# An antibody interface on the TIAM2 PDZ domain

The target is the PDZ domain of human TIAM2, a Rho guanine nucleotide exchange factor. Its binding site combines strands, a helical surface and nearby loops, and the binder is an antibody Fv. The binding effects and structures described here come from computation rather than measurement.

Target sequence: DVQLTKTGSVCDFGFAVTAQVDERQHLSRIFISDVLPDGLAYGEGLRKGNEIMTLNGEAVSDLDLKQMEALFSEKSVGLTLIARPPD

Starting binder: VH: QVQLVQSGAEVRKPGASVTVSCKTSGYTFRYYLIVWVRQAPGQGLEWMGVIIPKNGETYFAQKFKGRVTLTRDTSTSTVFMELSSLRSDDTAIYYCARPNFVVFGGFVPQSLDFWGQGTLVTVSS VL: DIVMTQSPLSLPVTPGEAASISCRSSQSLLDSDGLTKLDWYLQKPGQSPQLLIYLVSNRATGVPHRFSGSGSGTEFTLKISRVEAEDVGVYYCMQSRKGYTFGQGTKVEIK

A model of the two together, with the target as the first chain:
């Protein structure tokens, strides 16, 4: 339910993630591990400890590391995600 | 399969600089942080800094800011640690280490699952 | 700055005996992501450190079940149920909630 869009001079989404990887090099779980307090992600309500369930409509388990790299690249302008708070 | 192989022992005089390399194999270099830790003789472990190989960003323990430079060569999957203005208390074994989890978008401290063999740097006059 | 304090600093043991090592942090290691950022490392004589236990209680790959970790907040324990000769070395706790900080180490040796 969160949409991030880089506009003007904004060049990153303002958060970092830690990804757990299975034996096949596929993502299993992704957690937000840092959020810049003045960045886009913070402004949209994302916080450290949130677990990401989907990215651009894809379940995390269906993504690979190369797709994740592209989503977090400087060329990525928009990112739609569903996240949940920590337990 | 994952290996971190470090360059050999070095001897330097106070005031000099030293560079230690850490060549990685068995995994995709750009996805994982490389962390540097040292151990003075008879002493415990001390964190120095970290490099993100994808973009070359670095973060340092406060004690080492200004004296440590971390760089990488993605074509050889190798990280380099340069320590400048050496003092006798910089004599230590220097380790590179790789965490177990992948990070996108920044630096986050993680468990250190793979370690290089260590490089002894001796600083003596 | 989080200070990590281990006890004892020296632990002579008889093979087959249980061993227990304590680690205390100056601040809670429970992070806002719900994870407690405490690891244990073993450095055998002449070797690099190796990850033993991560996030308080999870054994790293290949670590025998005689090693177990427990604790929460600021107090943590590593237990070795039956010490073997290969377990000698220096054990370090480490926090990773704010940068990295290692404890002073506990030297385990056969008496």
């Amino acid at each position: 339910d969160v949409q991030l869009t880089k506009t003007g001079s904004v060049c990153d989404f303002g958060f970092a993630v830690t990804a757990q990887v299975d034996e096949r090099q596929h993502l299993s779980r992704i957690f937000i591990s840092d959020v810049l307090p003045d960045g886009l992600a913070y402004g949209e309500g994302l916080r450290k400890g949130n677990e990401i369930m989907t990215l651009n409509g894809e379940a995390v388990s269906d993504l690979d590391l190369k797709q994740m790299e592209a989503l977090f690249s400087e060329k990525s302008v928009g990112l739609t995600l569903i996240a949940r708070p920590p337990d | 399969q994952v290996q971190l192989v470090q360059s050999g022992a070095e001897v330097r005089k106070p005031g000099a600089s030293v560079t230690v390399s850490c060549k990685t194999s068995g995994y995709t270099f750009r996805y994982y942080l490389i962390v540097w830790v040292r151990q003075a003789p008879g002493q415990g472990l001390e964190w120095m800094g970290v490099i993100i190989p994808k973009n070359g960003e670095t973060y340092f323990a406060q004690k080492f800011k200004g004296r440590v430079t971390l760089t990488r060569d993605t074509s050889t999957s190798t990280v380099f640690m340069e320590l400048s203005s050496l003092r006798s208390d910089d004599t230590a074994i220097y380790y590179c280490a790789r965490p177990n989890f992948v990070v996108f978008g920044g630096f986050v401290p993680q468990s250190l699952d793979f370690w290089g063999q260590g490089t002894l740097v001796t600083v003596s006059s | 700055d989080i200070v990590m304090t281990q006890s004892p600093l020296s632990l002579p043991v008889t093979p087959g005996e249980a061993a227990s090592i304590s680690c205390r942090s100056s601040q809670s290691l429970l992070d806002s992501d719900g994870l407690t950022k405490l690891d244990w490392y073993l450095q055998k004589p002449g070797q690099s450190p190796q990850l033993l236990i991560y996030l308080v209680s999870n054994r790293a790959t290949g670590v025998p079940h005689r090693f177990s970790g427990s604790g929460s907040g600021t107090e943590f324990t590593l237990k070795i149920s039956r010490v073997e000769a290969e377990d000698v070395g220096v054990y370090y706790c480490m926090q990773s909630r704010k940068g990295y900080t290692f404890g002073q180490g506990t030297k385990v040796e056969i008496k």

Numbering is sequential along each chain, not by an antibody convention. At the start, heavy-chain Val102 and Phe104 in CDR-H3 form backbone hydrogen bonds with target Ala19 and Val17. Phe104 also packs against target Val17, Leu65, Met68, Glu69 and Phe72. Heavy-chain Arg30 forms a salt bridge with target Glu69, and light-chain Asp31 forms one with target Lys48.

Each trial modifies the parent sequence, meaning the best design so far.

## CDR-H3 and the flanking salt bridges

In trial 1, introducing heavy-chain Tyr32 to His, Phe101 to Glu and Val103 to Pro sharply lowers predicted affinity. In the parent, Phe101 packs against target Thr18 and Gln20, while Tyr32 grazes target Gln25 and Val103 grazes target Val17 and Thr18. The variant has no reliable modelled pose, so the cause is unclear.

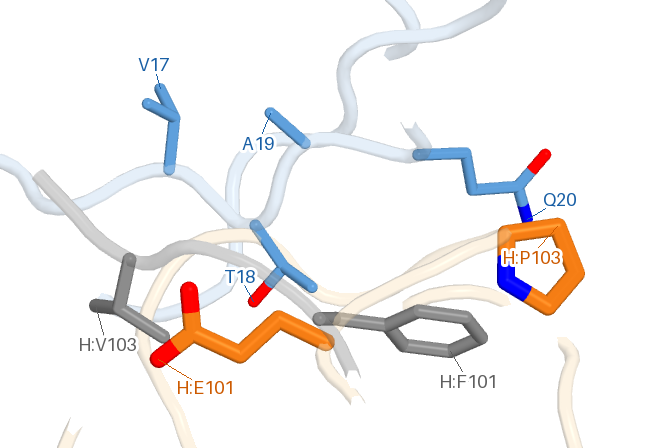
Heavy-chain Val103 to Pro and Phe101 to Glu are overlaid on the parent pose near target Val17 to Gln20, with old side chains gray, new ones orange and target residues blue. These views use one predicted model apiece and draw its polar contacts as dashes; the text goes by what most predictions agree on, which may be fewer bonds.

In trial 2, predicted binding after heavy-chain Arg30 to Asp and Gly105 to Ser, with light-chain Asp31 to Ser, is far worse than the parent's. No dependable pose emerges. Both salt bridges lose their binder partners, and Asp30 could repel target Glu69. Serine also adds a side chain where glycine brushes target Phe15 and Ala16.

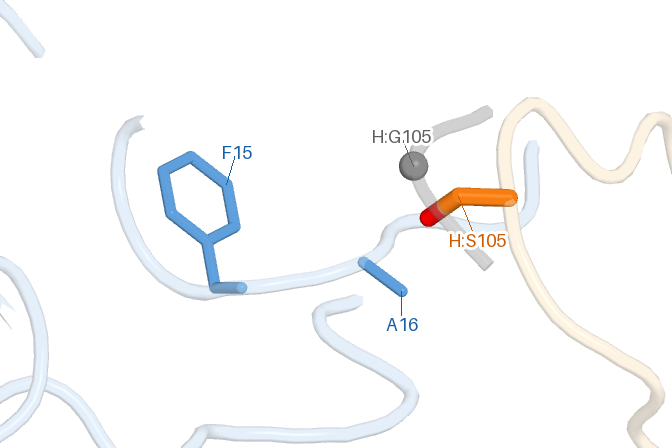
Heavy-chain Gly105 to Ser is shown beside target Phe15 and Ala16.

For trial 3, swap in heavy-chain Val102 to Ala, Phe104 to Leu and Gly105 to Ser, and the design ends up a much weaker predicted binder. Its placement is uncertain. Val102 and Phe104 both pack on target Leu65 in the parent, and shrinking them together may leave that hydrophobic surface poorly covered.

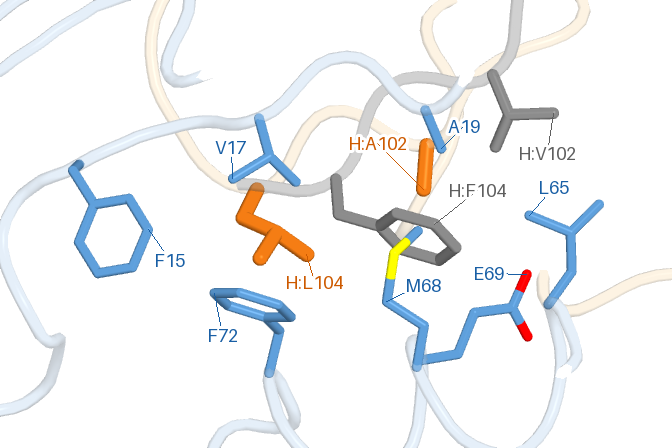
Heavy-chain Phe104 to Leu and Val102 to Ala are shown near target Val17, Ala19, Leu65 and Phe72.

In trial 4, heavy-chain Arg30 to Met, Phe104 to Tyr and Val108 to Arg leave the antibody a far weaker predicted binder, with no settled pose. Methionine cannot form the salt bridge to target Glu69, tyrosine brings a hydroxyl to a largely nonpolar patch, and a long, charged arginine replaces the valine resting on target Ser33. Any of these could contribute.

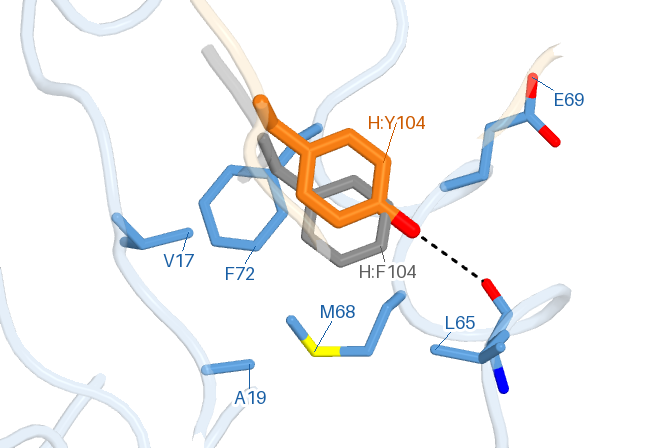
Heavy-chain Phe104 to Tyr is shown among target Val17, Leu65, Met68, Glu69 and Phe72.

## The polar rim and the central patch

In trial 5, introducing heavy-chain Tyr32 to His and Gln110 to Glu, with light-chain Ser96 to Arg, raises predicted affinity. His32 hydrogen-bonds to target Gln25, and Glu110 packs against and hydrogen-bonds to target Thr18, where their predecessors made only glancing contact. Position 96 has no steady target contact before or after.

Elsewhere, heavy-chain Val102 gains packing on target Val21 and light-chain Asp31 on target Lys48, although light-chain Lys37 now sits near that like charge. The new hydrogen bonds plausibly help, but no substitution is tested alone. All three are carried forward.

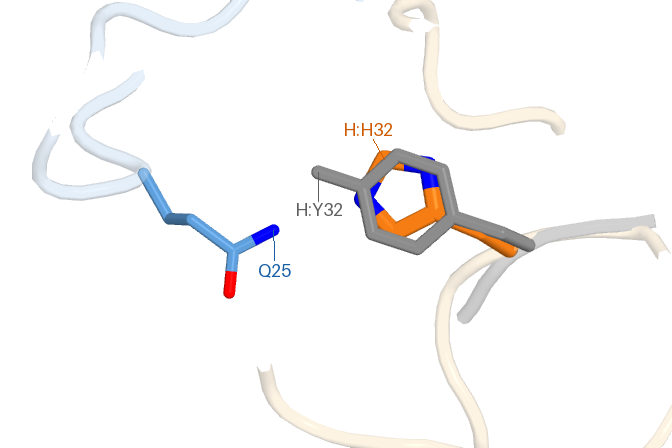
Heavy-chain Tyr32 to His is shown beside target Gln25.

In trial 6, computed binding after heavy-chain Tyr27 to Phe, Val103 to Tyr and Phe104 to Leu is much worse than the parent's. The variant cannot be placed reliably. Tyr27 only skims target Gln25 and Val103 the target strand, so the loss of the extensively packed Phe104 ring is the more obvious suspect.

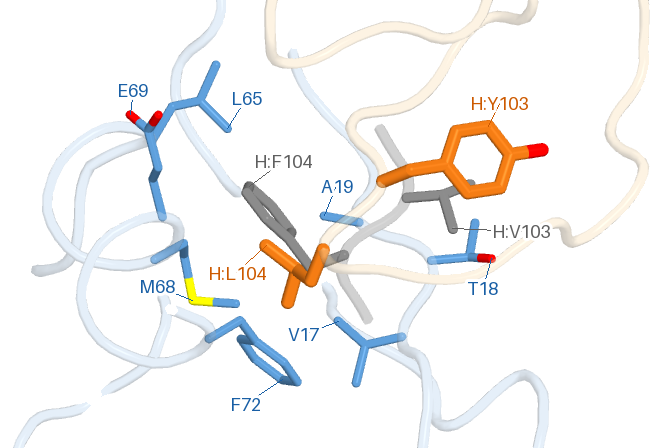
Heavy-chain Phe104 to Leu and Val103 to Tyr are overlaid on the parent pose near target Val17, Thr18, Leu65 and Phe72.

For trial 7, swap in heavy-chain Val102 to Ile, Phe104 to Ser and Gly105 to Leu, and the expected result is a far weaker binder. No trustworthy pose is found. Small, polar serine cannot reproduce the ring's packing, while isoleucine may crowd target Val21 and Leu65, and leucine may crowd target Phe15, Ala16 and Phe72.

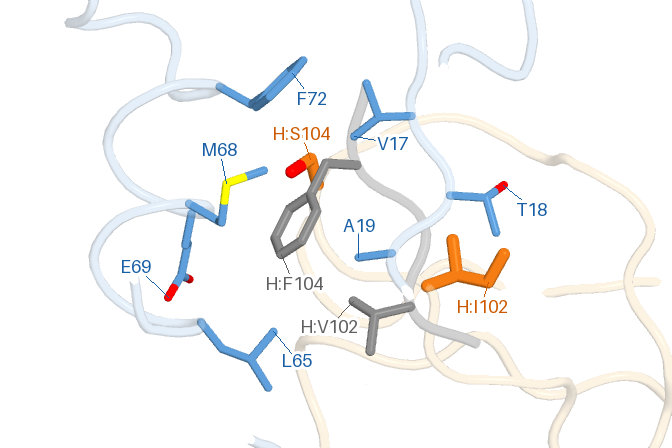
Heavy-chain Phe104 to Ser and Val102 to Ile are overlaid on the parent pose near target Val17, Ala19, Leu65 and Phe72.

In trial 8, heavy-chain Phe101 to Trp and Phe104 to Met, with light-chain Asp31 to Glu, leave a much weaker predicted binder. Trp101 retains target Thr18 and Gln20 and adds target Ala19 and Phe31. Glu31 preserves the salt bridge, and target Glu69 gains a hydrogen bond from heavy-chain Tyr31 and a salt bridge from heavy-chain Lys54.

Met104 keeps the backbone hydrogen bond but stops packing on target Val17, Leu65 and Phe72. This suggests that gains at the rim do not make up for a poorly filled center.

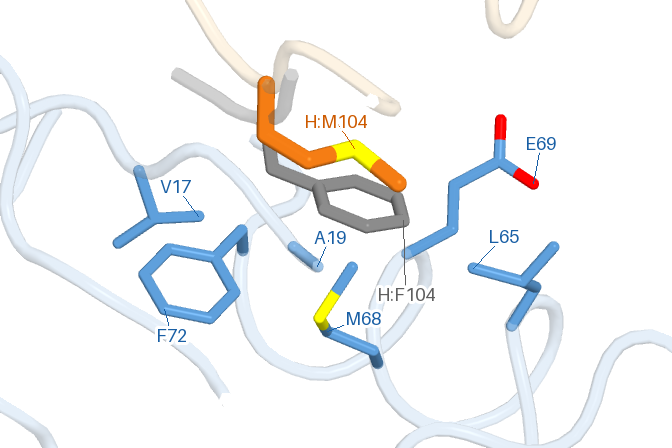
Heavy-chain Phe104 to Met is shown among target Val17, Leu65, Met68, Glu69 and Phe72.

In trial 9, introducing heavy-chain Ile52 to Val, Phe101 to Glu and Val103 to Pro raises predicted affinity, and all three join the parent sequence. Position 52 has no steady target contact either way. Glu101 keeps target Thr18 but loses Gln20, and Pro103 grazes the strand as valine did. Heavy-chain Asn100 gains a hydrogen bond to the backbone of target Val21, while light-chain Asp31 loses its packing on target Lys48.

Proline may steady the loop, but the contacts do not clearly explain the gain. His32, Glu101 and Pro103 also appeared together in trial 1, so their effect seems to depend on the surrounding sequence.

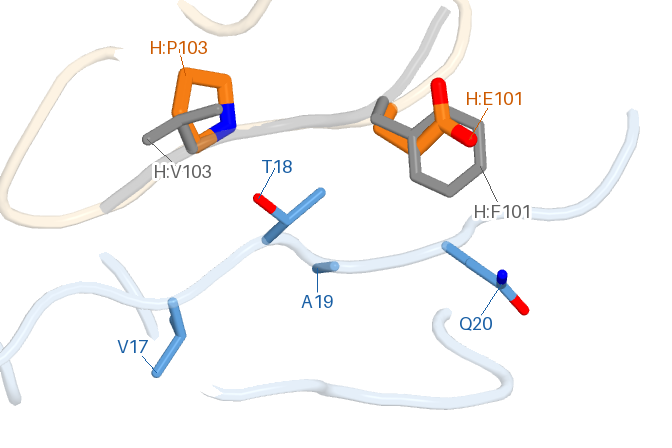
Heavy-chain Phe101 to Glu and Val103 to Pro are shown along target Val17 to Gln20.

In trial 10, modelled binding after heavy-chain Phe104 to Tyr, with light-chain Asp31 to Arg and Ser32 to Val, is far worse than the parent's. Tyr104 keeps most of the ring's contacts but trades packing on target Leu65 for a hydrogen bond to its backbone. Arg31 replaces the salt bridge to target Lys48 with a like charge. Val32 now packs on that lysine, while light-chain Asp33 no longer does. Charge repulsion is a plausible cause, which leaves the tyrosine's own effect unresolved.

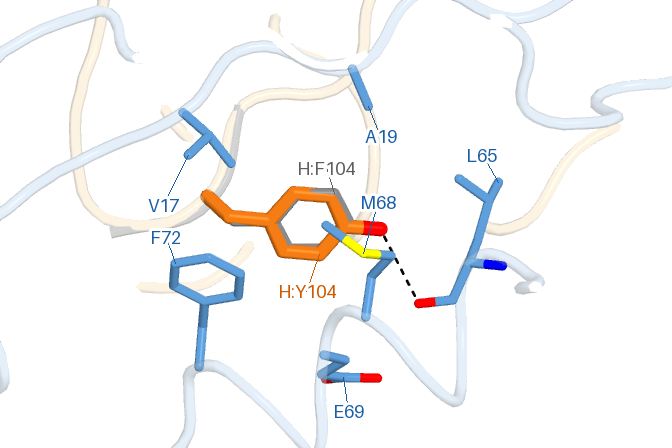
Heavy-chain Phe104 to Tyr is shown near target Val17, Leu65, Met68 and Phe72.

## The helical surface and its neighbors

For trial 11, swap in heavy-chain Arg30 to Gln, Tyr31 to Trp and Pro103 to Trp, and the design ends up a much weaker predicted binder. Its pose is unresolved. Glutamine lacks the charge that pairs with target Glu69. Tyr31 packs on target Leu65 and hydrogen-bonds to the backbone of target Lys66, an arrangement tryptophan may not match. Trp103 also adds bulk beside the strand.

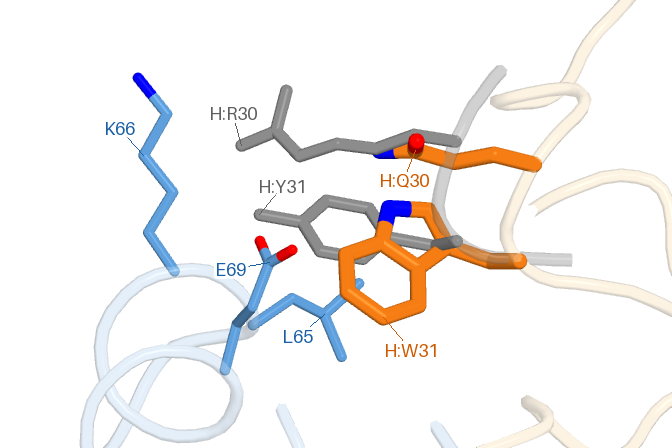
Heavy-chain Tyr31 to Trp and Arg30 to Gln are shown near target Leu65, Lys66 and Glu69.

In trial 12, heavy-chain Thr28 to Met, Tyr31 to Ala and Phe104 to Ser leave a far weaker predicted binder, without a credible pose. Both aromatic rings that pack on target Leu65 are removed, probably exposing it. The fate of the hydrogen bond from the Thr28 backbone to target Gln25 is unknown.

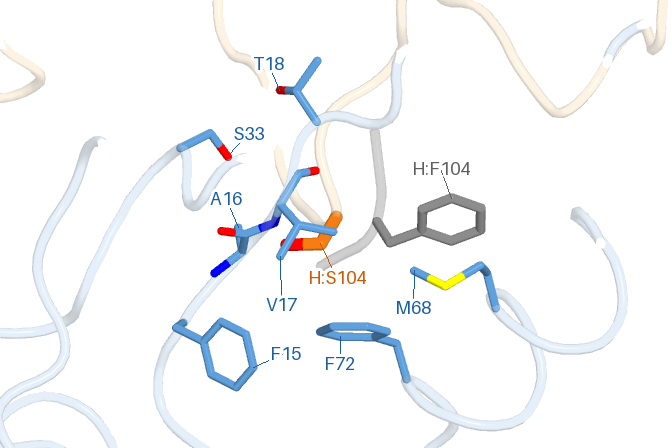
Heavy-chain Phe104 to Ser is overlaid on the parent pose near target Phe15, Val17, Met68 and Phe72.

In trial 13, introducing heavy-chain His32 to Tyr, Val102 to Leu and Val108 to Lys greatly lowers computed affinity. No reliable complex emerges. The reversion removes the histidine that bonds to target Gln25, and lysine puts a charge where valine packs on target Ser33. Leucine, branched farther from the backbone than valine, may fit poorly beside target Ala19 and Leu65.

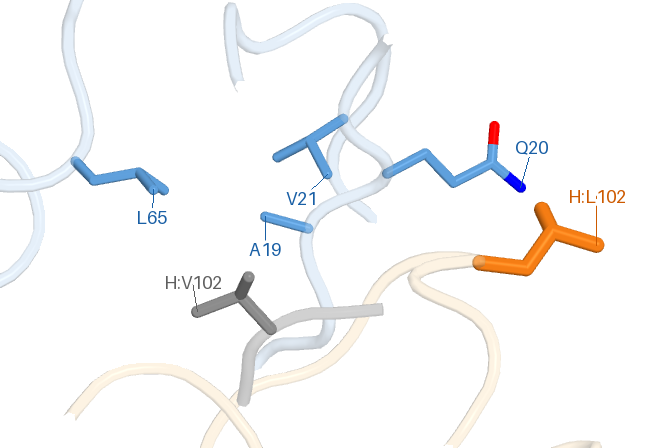
Heavy-chain Val102 to Leu is overlaid on the parent pose near target Ala19, Val21 and Leu65.

In trial 14, predicted binding after heavy-chain Arg30 to Tyr, Tyr31 to Leu and Phe104 to Asn is much worse than the parent's. The pose is again uncertain. Likely costs include the salt bridge to target Glu69, the hydrogen bond to target Lys66, and a polar amide where a ring covered the hydrophobic patch.

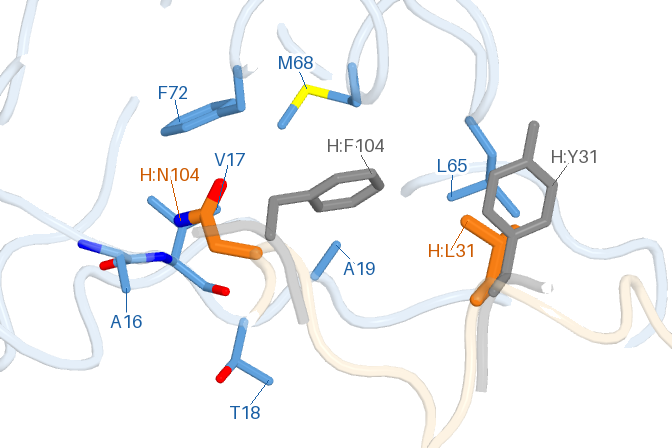
Heavy-chain Phe104 to Asn and Tyr31 to Leu are overlaid on the parent pose near target Val17, Leu65, Met68 and Phe72.

For trial 15, swap in heavy-chain His32 to Ser and Val102 to Tyr, with light-chain Asp33 to Glu, and the expected result is a far weaker binder. It has no dependable placement. Serine may be too short to reach target Gln25, and tyrosine may disrupt the backbone pairing with target Ala19. Glu33 keeps the charge of the aspartate that packs on target Lys48, but is longer.

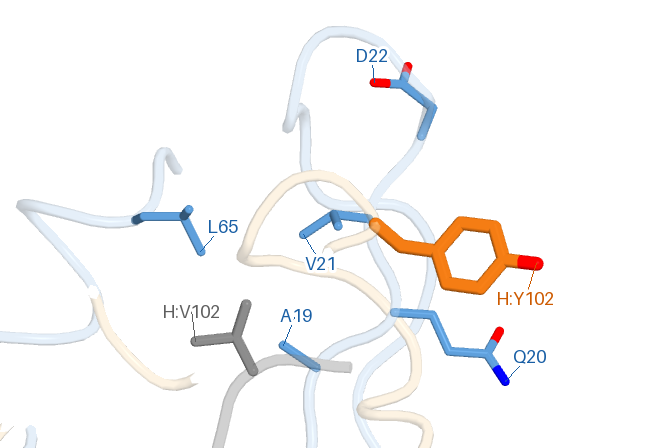
Heavy-chain Val102 to Tyr is overlaid on the parent pose near target Ala19, Val21 and Leu65.

## Around target Glu69 and Lys48

In trial 16, heavy-chain Arg30 to Tyr, Lys54 to Asn and Pro103 to Ser leave a weaker predicted binder. In the parent, Arg30 and Lys54 both form salt bridges with target Glu69, which their neutral replacements merely brush. Ser103 grazes the strand as proline did, but heavy-chain Asn100 loses its hydrogen bond to target Val21. The lost charge pairing is a reasonable explanation, though it is not isolated.

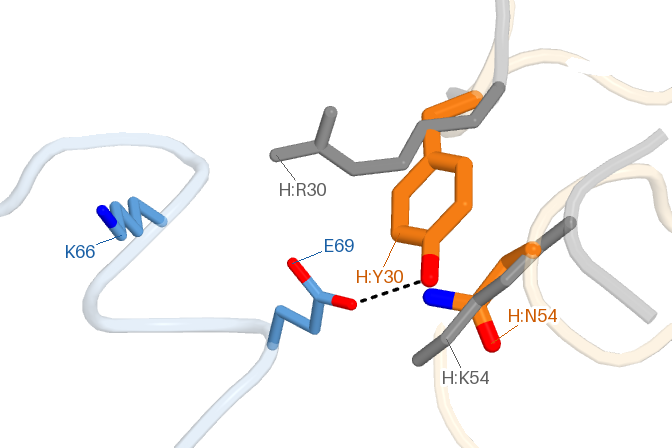
Heavy-chain Arg30 to Tyr and Lys54 to Asn are shown near target Lys66 and Glu69.

In trial 17, introducing heavy-chain Pro109 to Ala and Asp113 to Asn, with light-chain Ser32 to Gly, raises predicted affinity, and all three are kept. Neither CDR-H3 position contacts the target steadily, and Gly32 skims target Lys48 as serine did. Heavy-chain Asn100 loses its bond to target Val21, and Glu101 its packing on target Thr18. The contacts therefore do not explain the gain, which may reflect altered loop flexibility.

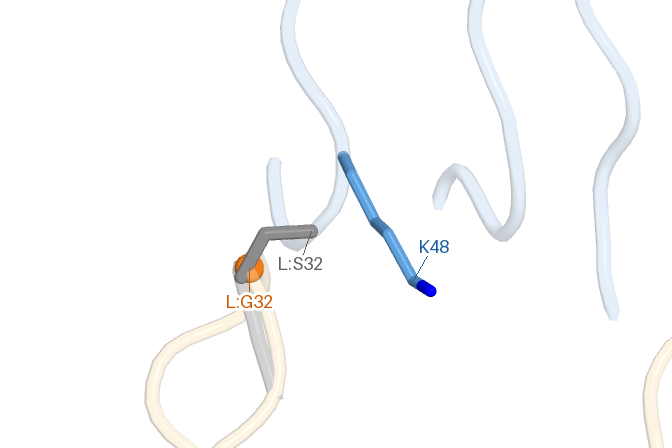
Light-chain Ser32 to Gly is shown beside target Lys48.

## The complete interface

The best design combines the substitutions of trials 5, 9 and 17. It is predicted to bind far better than the start, and its interface is modelled with confidence.

Final binder: VH: QVQLVQSGAEVRKPGASVTVSCKTSGYTFRYHLIVWVRQAPGQGLEWMGVIVPKNGETYFAQKFKGRVTLTRDTSTSTVFMELSSLRSDDTAIYYCARPNEVPFGGFVAESLNFWGQGTLVTVSS VL: DIVMTQSPLSLPVTPGEAASISCRSSQSLLDGDGLTKLDWYLQKPGQSPQLLIYLVSNRATGVPHRFSGSGSGTEFTLKISRVEAEDVGVYYCMQRRKGYTFGQGTKVEIK

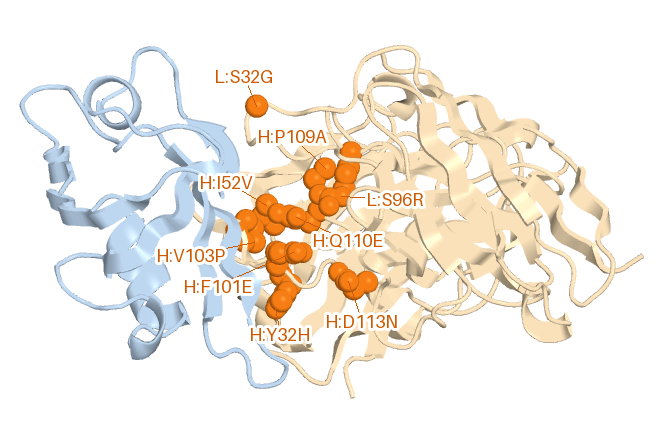
The final complex shows the target in pale blue, the binder in pale orange and the side chains that differ from the start as orange spheres.

The predictions favor a CDR-H3 whose backbone pairs with target Val17 and Ala19. Heavy-chain Phe104 supplies a nonpolar ring for the patch around target Val17, Leu65, Met68 and Phe72, and Val102 a compact hydrophobic group for target Val21 and Leu65. Every variant that replaces either is predicted to bind far worse, though always alongside other substitutions.

Around this center, they favor complementary chemistry. Positive heavy-chain Arg30 and Lys54 face target Glu69, and negative light-chain Asp31 and Asp33 face target Lys48. Heavy-chain Tyr31 offers a ring and hydrogen bonds to the helix, while heavy-chain His32 and Glu110 provide hydrogen-bond partners for target Gln25 and Thr18.

With the same caution about grouped substitutions, the predictions argue against reversing or removing those charges, adding a side chain at heavy-chain Gly105, or replacing heavy-chain Val108 with a long, positive residue. They favor preserving the central packing and varying the rim and supporting loop positions, judging each combination in its own sequence context.